The target is the beta-sandwich domain protein of the ATP synthase delta/epsilon subunit from Varibaculum.

Target sequence: MSSLSVKVVTRSGELFSGQAGFVSLPTTEGSLGILPGHLPFFGTITAGNVKVGMKENDPDARVFEVVPGFVSVDDDRVTIVVDGL

Starting nanobody, numbered sequentially along the chain: DVQLVESGGGLVQAGGSLRLSCAASGFTSDDYIDYWGRQAPGKGREWVSGIKPDDTYTAYASSVKGRFTISRDNAKNTLYLQMNNLKPEDTALYYCARVDLEDDEPPKEYWGQGTQVTVSS

Predicted structure:
């Protein structure tokens, strides 16, 4: 029923584009989870792992090790901009 | 033909202020994120501050929060970074970037050549 449209973008190009059920992000206040219906958000990503999967604790989630960047969330669209691995 | 051009860098004493500008041209999307990044000598690139077009959504790296202010003039399609209380650690090449969120293509990130900021102690 509900899904996120997720893009992970770096300076060298797009690392991921697709649908997901959850996104986990490292932030200065700890790990942030994003599910469909999340309110608009724009914030800082710290170095760590970004996870994109179909559900929380998805064993098949895509994992991206990132440097600091930012995330924008609106209308179930998640755009993650980081400067590569 | 899209372009981002930074200006306003220079040499300033610690505690001083500078305002950087980034003029954007050729872009057709109104769905984007603008940001400032910086790269100090011998270090990787560091994200500094970002802003969405309606300017109600801004974010800052912890190292600059409270000292730097990002803003936009949408009529001039120009991004600004007001930098106050500058420290020698702020010395870097500052660049602006735009992430075009137009969703019928892979997202593209554009960036300028940068403007040098040097903070002396």
């Amino acid at each position: 029923m509900s899904s996120l449209s997720v893009k992970v973008v770096t300076r060298s190009g797009e690392l991921f584009s697709g649908q997901a059920g959850f996104v986990s992000l490292p932030t200065t206040e700890g790990s942030l989870g994003i599910l469909p219906g999340h309110l608009p958000f724009f914030g800082t990503i710290t170095a760590g792992n970004v996870k994109v999967g179909m559900k929380e604790n998805d064993p098949d989630a895509r994992v991206f090790e990132v440097v600091p960047g930012f995330v924008s969330v609106d209308d179930d669209r998640v755009t993650i901009v980081v400067d590569g691995l | 033909d899209v372009q981002l051009v930074e200006s306003g860098g220079g040499l300033v004493q610690a505690g001083g202020s500078l305002r950087l500008s980034c003029a954007a041209s050729g872009f057709t999307s109104d769905d984007y994120i603008d940001y400032w990044g910086r790269q100090a000598p011998g270090k990787g690139r560091e994200w500094v501050s970002g802003i969405k077009p309606d300017d109600t959504y801004t974010a800052y790296a912890s190292s600059v929060k409270g000292r730097f202010t990002i803003s936009r003039d949408n009529a001039k399609n120009t991004l600004y970074l007001q930098m106050n209380n500058l420290k020698p650690e702020d010395t870097a090449l500052y660049y602006c970037a735009r992430v075009d969120l137009e969703d019928d293509e892979p997202p593209k990130e554009y960036w300028g050549q940068g403007t040098q900021v040097t903070v002396s102690s």

All structures and binding outcomes are computational predictions, not experimental measurements.

The first mutant has serine in place of Ile33, valine in place of Tyr57 and aspartate in place of Pro107. The predicted binding call is a loss, so the starting design remains the current lead. Position 33 lets go of target Phe42 and Phe70, position 57 of target Pro40, and position 107 of target Lys7 and Val9, while the binder shifts on the surface. Reduced packing is a plausible cause, but no single substitution can be blamed.

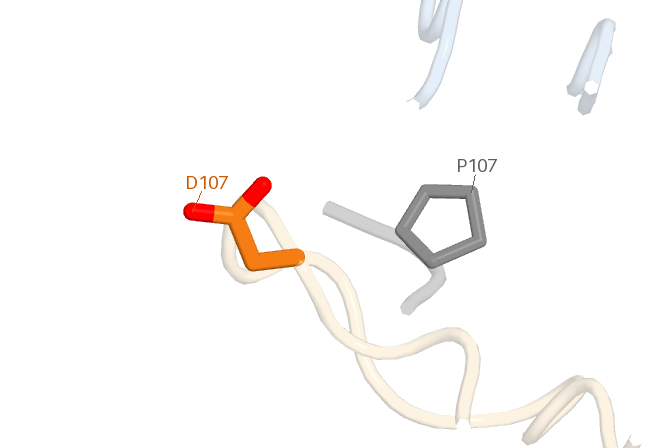
Aspartate (orange) in place of Pro107 (gray), with the old binder laid onto the new pose and no target residue (blue in other close-ups) near enough to draw. The close-ups each come from a single predicted structure, whose polar contacts are dashed; some don't hold up in repeat predictions, and the text doesn't count them.

With leucine in place of Glu109 in CDR3, the binder is predicted to grip the target better, and this mutant becomes the current lead. Glutamate only grazes the target, whereas leucine rests against its Arg11. Binder Tyr35 and Arg45 also gain hydrogen bonds to target Asp83. Removing a negative charge near that aspartate may help the region fit together.

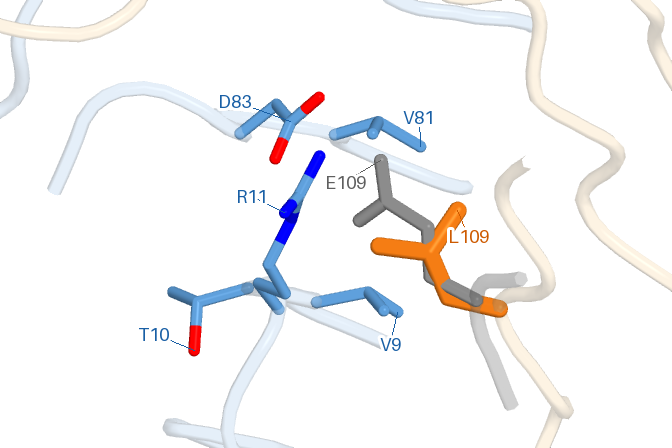
Leucine in place of Glu109, with target Val9, Thr10, Arg11, Val81 and Asp83.

In the mutant with alanine in place of Pro107, also in CDR3, predicted recognition is better, and the substitution is kept. Alanine gives up packing against target Lys7, retains Val9 and Glu14, and adds a backbone hydrogen bond with Glu14. Another forms between binder Glu105 and target Lys7. Proline restricts the backbone and lacks an amide hydrogen, so alanine may let the loop settle into these bonds, although the aspartate in the first mutant does not.

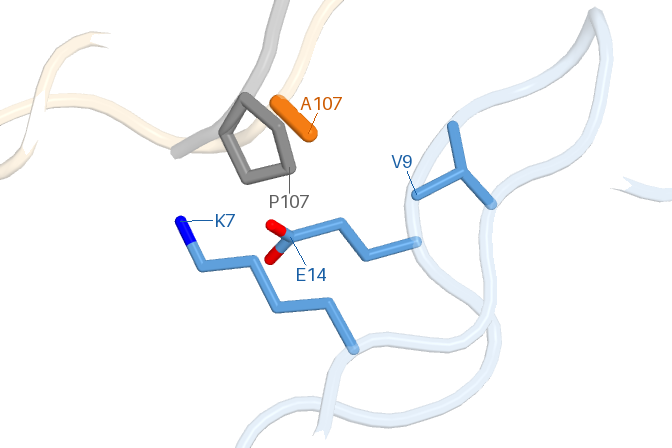
Alanine in place of Pro107, with target Lys7, Val9 and Glu14.

The computed binding call for glycine in place of Pro53 in CDR2 is essentially no change, and the current lead stays. Neither residue makes lasting contact with the target, and lost packing between binder Arg45 and target Asp83 has no evident cost.

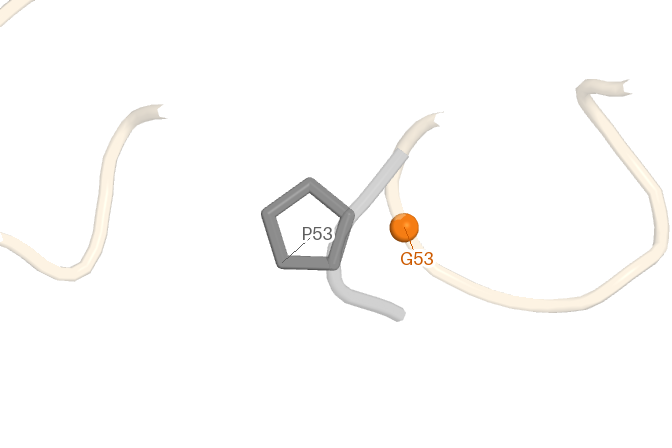
Glycine in place of Pro53, with no target residue near enough to draw.

With tyrosine in place of Asp31 in CDR1, the modelled grip is about the same, and aspartate is retained. A salt bridge to target Arg77 gives way to a hydrogen bond to target Asp74, so one polar contact may compensate for the other.

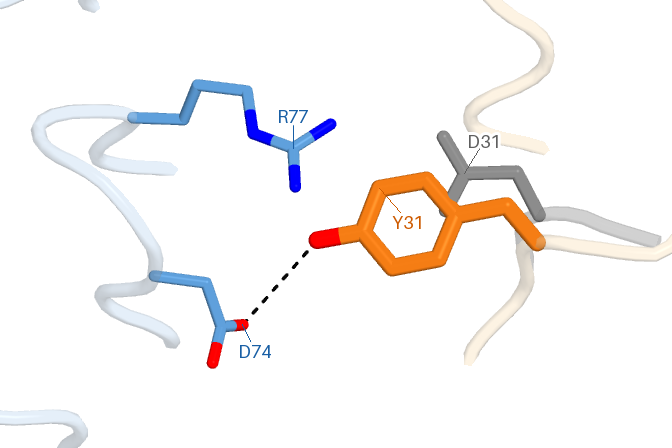
Tyrosine in place of Asp31, with target Asp74 and Arg77.

In the mutant with tyrosine in place of Leu101 in CDR3, predicted recognition is far poorer, and leucine stays. Tyrosine keeps leucine's packing against target Thr79, adds a hydrogen bond to it and reaches target Arg77. Further along the loop, however, Glu105 loses its backbone bond with target Lys7, and Ala107 its packing against target Glu14. Accommodating the larger ring may disturb the rest of CDR3.

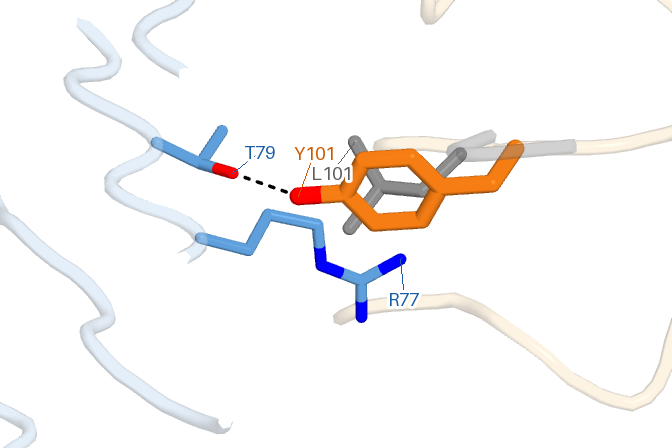
Tyrosine in place of Leu101, with target Arg77 and Thr79.

For glycine in place of Pro53, serine in place of Thr56 and glycine in place of Tyr57, all in CDR2, the predicted binding call is a gain. All three enter the current lead. Positions 53 and 56 have no stable target contact before or after, while position 57 goes from packing against target Pro40 and Phe42 to merely brushing Phe42. The contacts do not explain the improvement.

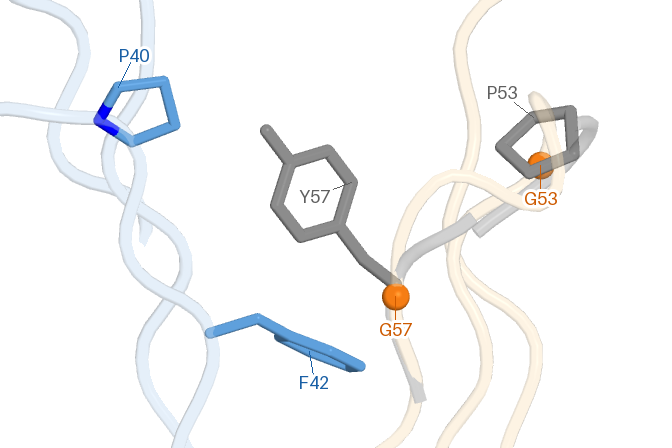
Glycines in place of Tyr57 and Pro53, with target Pro40 and Phe42.

With isoleucine in place of Gly57, the binder is expected to grip about as well, and glycine stays. Isoleucine restores packing against target Phe42, which suggests that contact from this position contributes little.

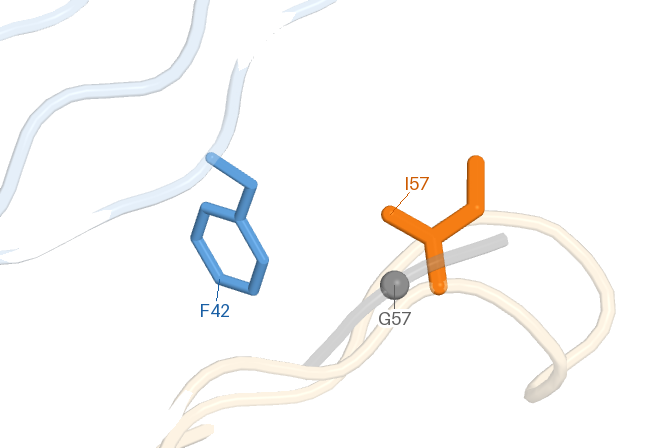
Isoleucine in place of Gly57, with target Phe42.

In the mutant with phenylalanine in place of Tyr35 in CDR1, computed recognition is poorer, so tyrosine is retained. The ring still lies against target Phe70 and Val81, but without the hydroxyl it loses its hydrogen bond and packing with target Asp83. Binder Arg45 also loses its bond to that residue's backbone, and binder Ile33 leaves target Phe70. The hydroxyl appears to anchor this polar edge of the hydrophobic patch.

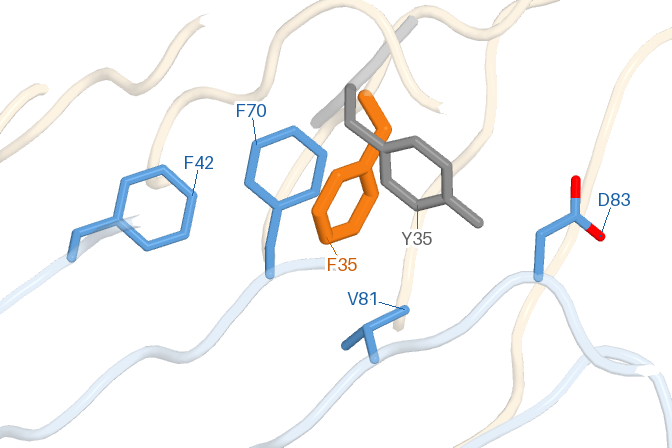
Phenylalanine in place of Tyr35, with target Phe42, Phe70, Val81 and Asp83.

For isoleucine in place of Gly50, isoleucine in place of Leu101 and valine in place of Leu109, the predicted binding call is a large loss, and none is kept. In CDR2, Ile50 gains packing against target Phe42 and Phe70, while Ile101 still meets target Thr79. The shorter Val109 loses leucine's packing against target Arg11 and Asp83, and binder Tyr35 and Arg45 lose their hydrogen bonds to Asp83. Either shortening at 109 or crowding at 50 could contribute.

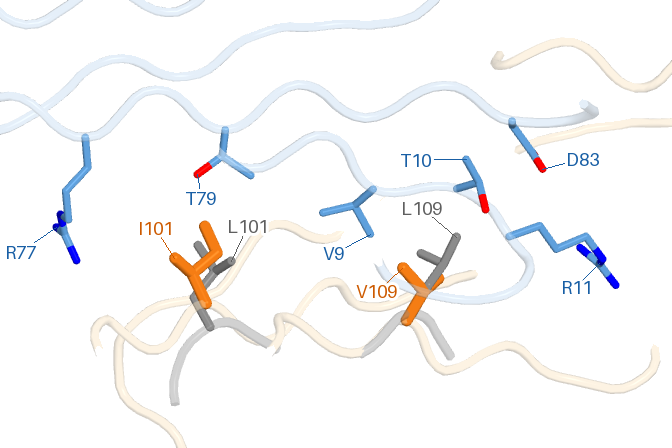
Valine in place of Leu109 and isoleucine in place of Leu101, with target residues including Arg11, Thr79 and Asp83.

With serine in place of Asp30, tyrosine in place of Ile33 and glycine in place of Asp55, the predicted grip is about the same, and the current lead stands. Positions 30 and 55 remain without stable target contacts. Tyr33 keeps target Phe42 and Phe70, extends to Ser72 and Thr79, and hydrogen-bonds to Ser72. These gains may be offset as binder Arg45 loses contacts, including its salt bridge to target Asp83.

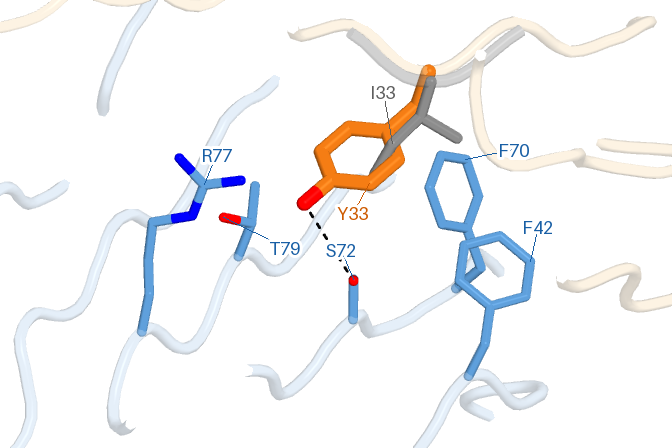
Tyrosine in place of Ile33, with target Phe42, Phe70, Ser72, Arg77 and Thr79.

In the mutant with leucine in place of Ile51, arginine in place of Lys52 and glycine in place of Leu109, modelled recognition is far poorer, and all three are dropped. Position 51 still only grazes target Phe42. Arg52 keeps the salt bridge to target Asp74 and bonds to Ser72, but leaves Phe42 and approaches the target's positively charged Arg77. Gly109 has no side chain to offer target Arg11 and Asp83. Repulsion and lost packing may outweigh new contacts, including a salt bridge from binder Asp103 to target Arg77.

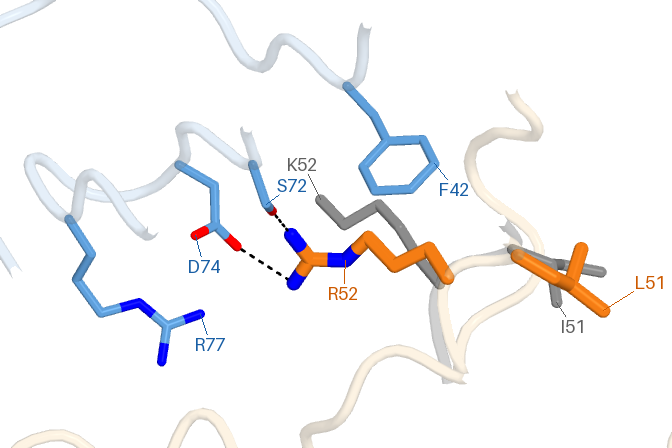
Arginine in place of Lys52 and leucine in place of Ile51, with target Phe42, Ser72, Asp74 and Arg77.

For glutamate in place of Lys52, isoleucine in place of Thr58 and aspartate in place of Leu109, the computed binding call is a large loss, leaving the current lead unchanged. Charge reversal at 52 removes the salt bridge to target Asp74, though a hydrogen bond to target Ser72 forms. Position 58 stays marginal. Asp109 loses packing against target Arg11 and Asp83, and binder Tyr35 parts from Asp83. Both new carboxylates probably sit poorly near the target's aspartates.

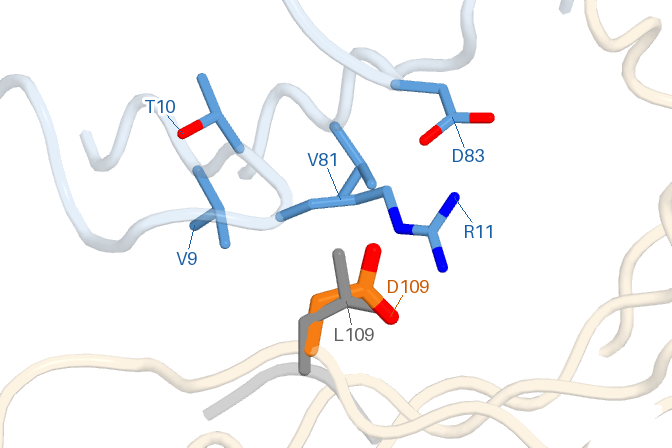
Aspartate in place of Leu109, with target Val9, Thr10, Arg11, Val81 and Asp83.

With leucine in place of Gly50, isoleucine in place of Ala59 and lysine in place of Leu109, the binder is predicted to grip far worse, and the mutant is set aside. Leu50 adds packing against target Phe42 and Phe70, and Ile59 against target Gly43 and Thr44. Lys109 trades leucine's packing for a salt bridge to target Asp83, while binder Arg45 loses its own salt bridge and hydrogen bond there. Lysine may compete with arginine, although the added CDR2 bulk could also be responsible.

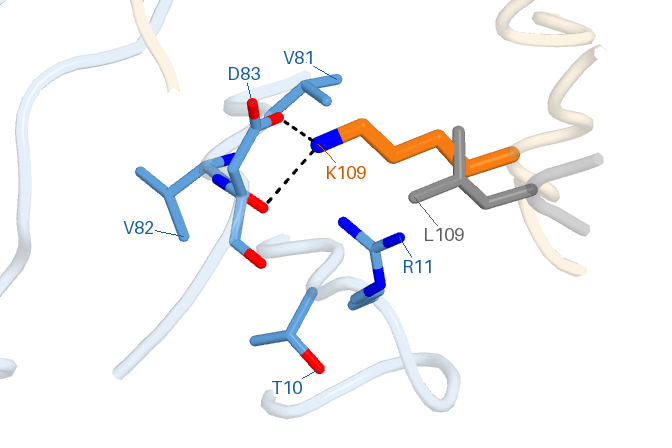
Lysine in place of Leu109, with target Thr10, Arg11, Val81, Val82 and Asp83.

In the mutant with valine in place of Ala107, predicted recognition is intact but not improved, so alanine stays. Valine packs against target Lys7 and Val9 instead of Val9 and Glu14. The backbone bond with target Glu14 persists and may matter more than the exact side-chain fit.

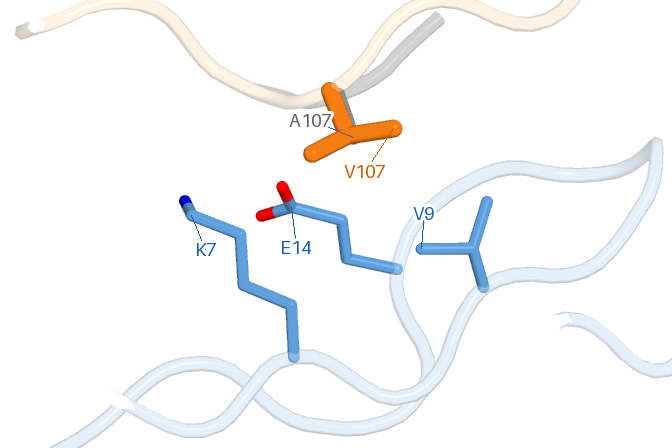
Valine in place of Ala107, with target Lys7, Val9 and Glu14.

The predicted binding call for proline in place of Ile33 is a large loss, and isoleucine is retained. Packing against target Phe42 and Phe70 disappears, binder Asp31 loses its salt bridge to target Arg77, and binder Tyr35 detaches from target Asp83. Proline probably distorts CDR1 as well as removing a hydrophobic contact.

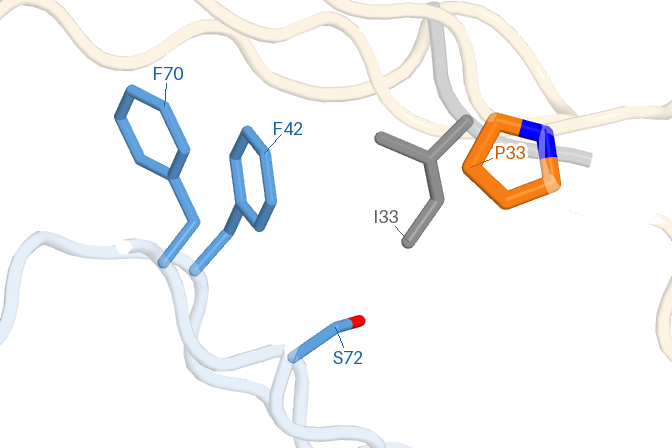
Proline in place of Ile33, with target Phe42, Phe70 and Ser72.

With phenylalanine in place of Ile33, glycine in place of Asp55 and glutamate in place of Asp100, the modelled grip is about the same, and the current lead holds. Positions 55 and 100 make no lasting target contact in either form. Phe33 keeps target Phe42 and Phe70 and adds Ser72 and Thr79. Perhaps balancing this, binder Leu101 leaves target Thr79 and binder Arg45 loses its bond to the backbone of target Asp83.

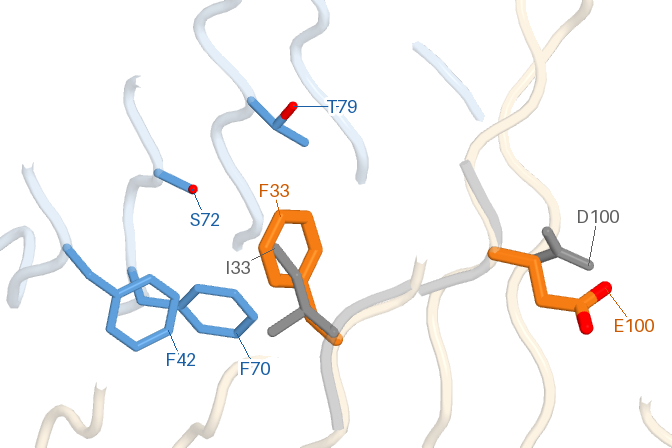
Phenylalanine in place of Ile33 and glutamate in place of Asp100, with target Phe42, Phe70, Ser72 and Thr79.

The best design overall carries glycine in place of Pro53, serine in place of Thr56, glycine in place of Tyr57, alanine in place of Pro107 and leucine in place of Glu109. It is predicted to bind far better than the starting nanobody, and its interface is modelled with confidence.

Final sequence: DVQLVESGGGLVQAGGSLRLSCAASGFTSDDYIDYWGRQAPGKGREWVSGIKGDDSGTAYASSVKGRFTISRDNAKNTLYLQMNNLKPEDTALYYCARVDLEDDEPAKLYWGQGTQVTVSS

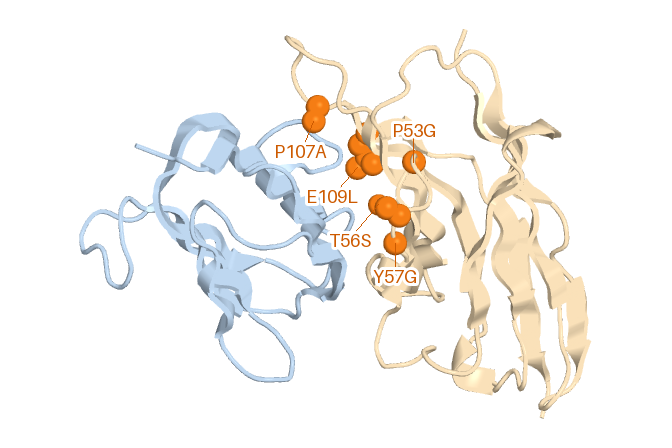
The final complex, with the target pale blue, the binder pale orange and side chains that differ from the start as orange spheres.

The predictions favor a binder that covers target Phe42, Phe70 and Val81 with hydrophobic side chains, here Ile33, Tyr35, Trp47 and Val99. Position 33 also accepts aromatic rings in the combinations tried. Around target Arg11 and Asp83, they favor leucine at 109 and the hydroxyl of Tyr35, alongside framework Arg45, Tyr95 and Trp111. Alanine or valine at 107 supports backbone bonding with target Glu14, leucine at 101 suits target Thr79, and lysine at 52 complements target Asp74. Position 57 needs no large side chain.

The predictions disfavor proline at 33 or 107, phenylalanine at 35 and tyrosine at 101. They also argue against short or charged residues at 109, bulk at 50 and replacing Lys52, although most of that evidence comes from combined substitutions. An added contact is no assurance of better predicted binding, particularly when existing contacts with target Asp83 or along CDR3 are lost in exchange.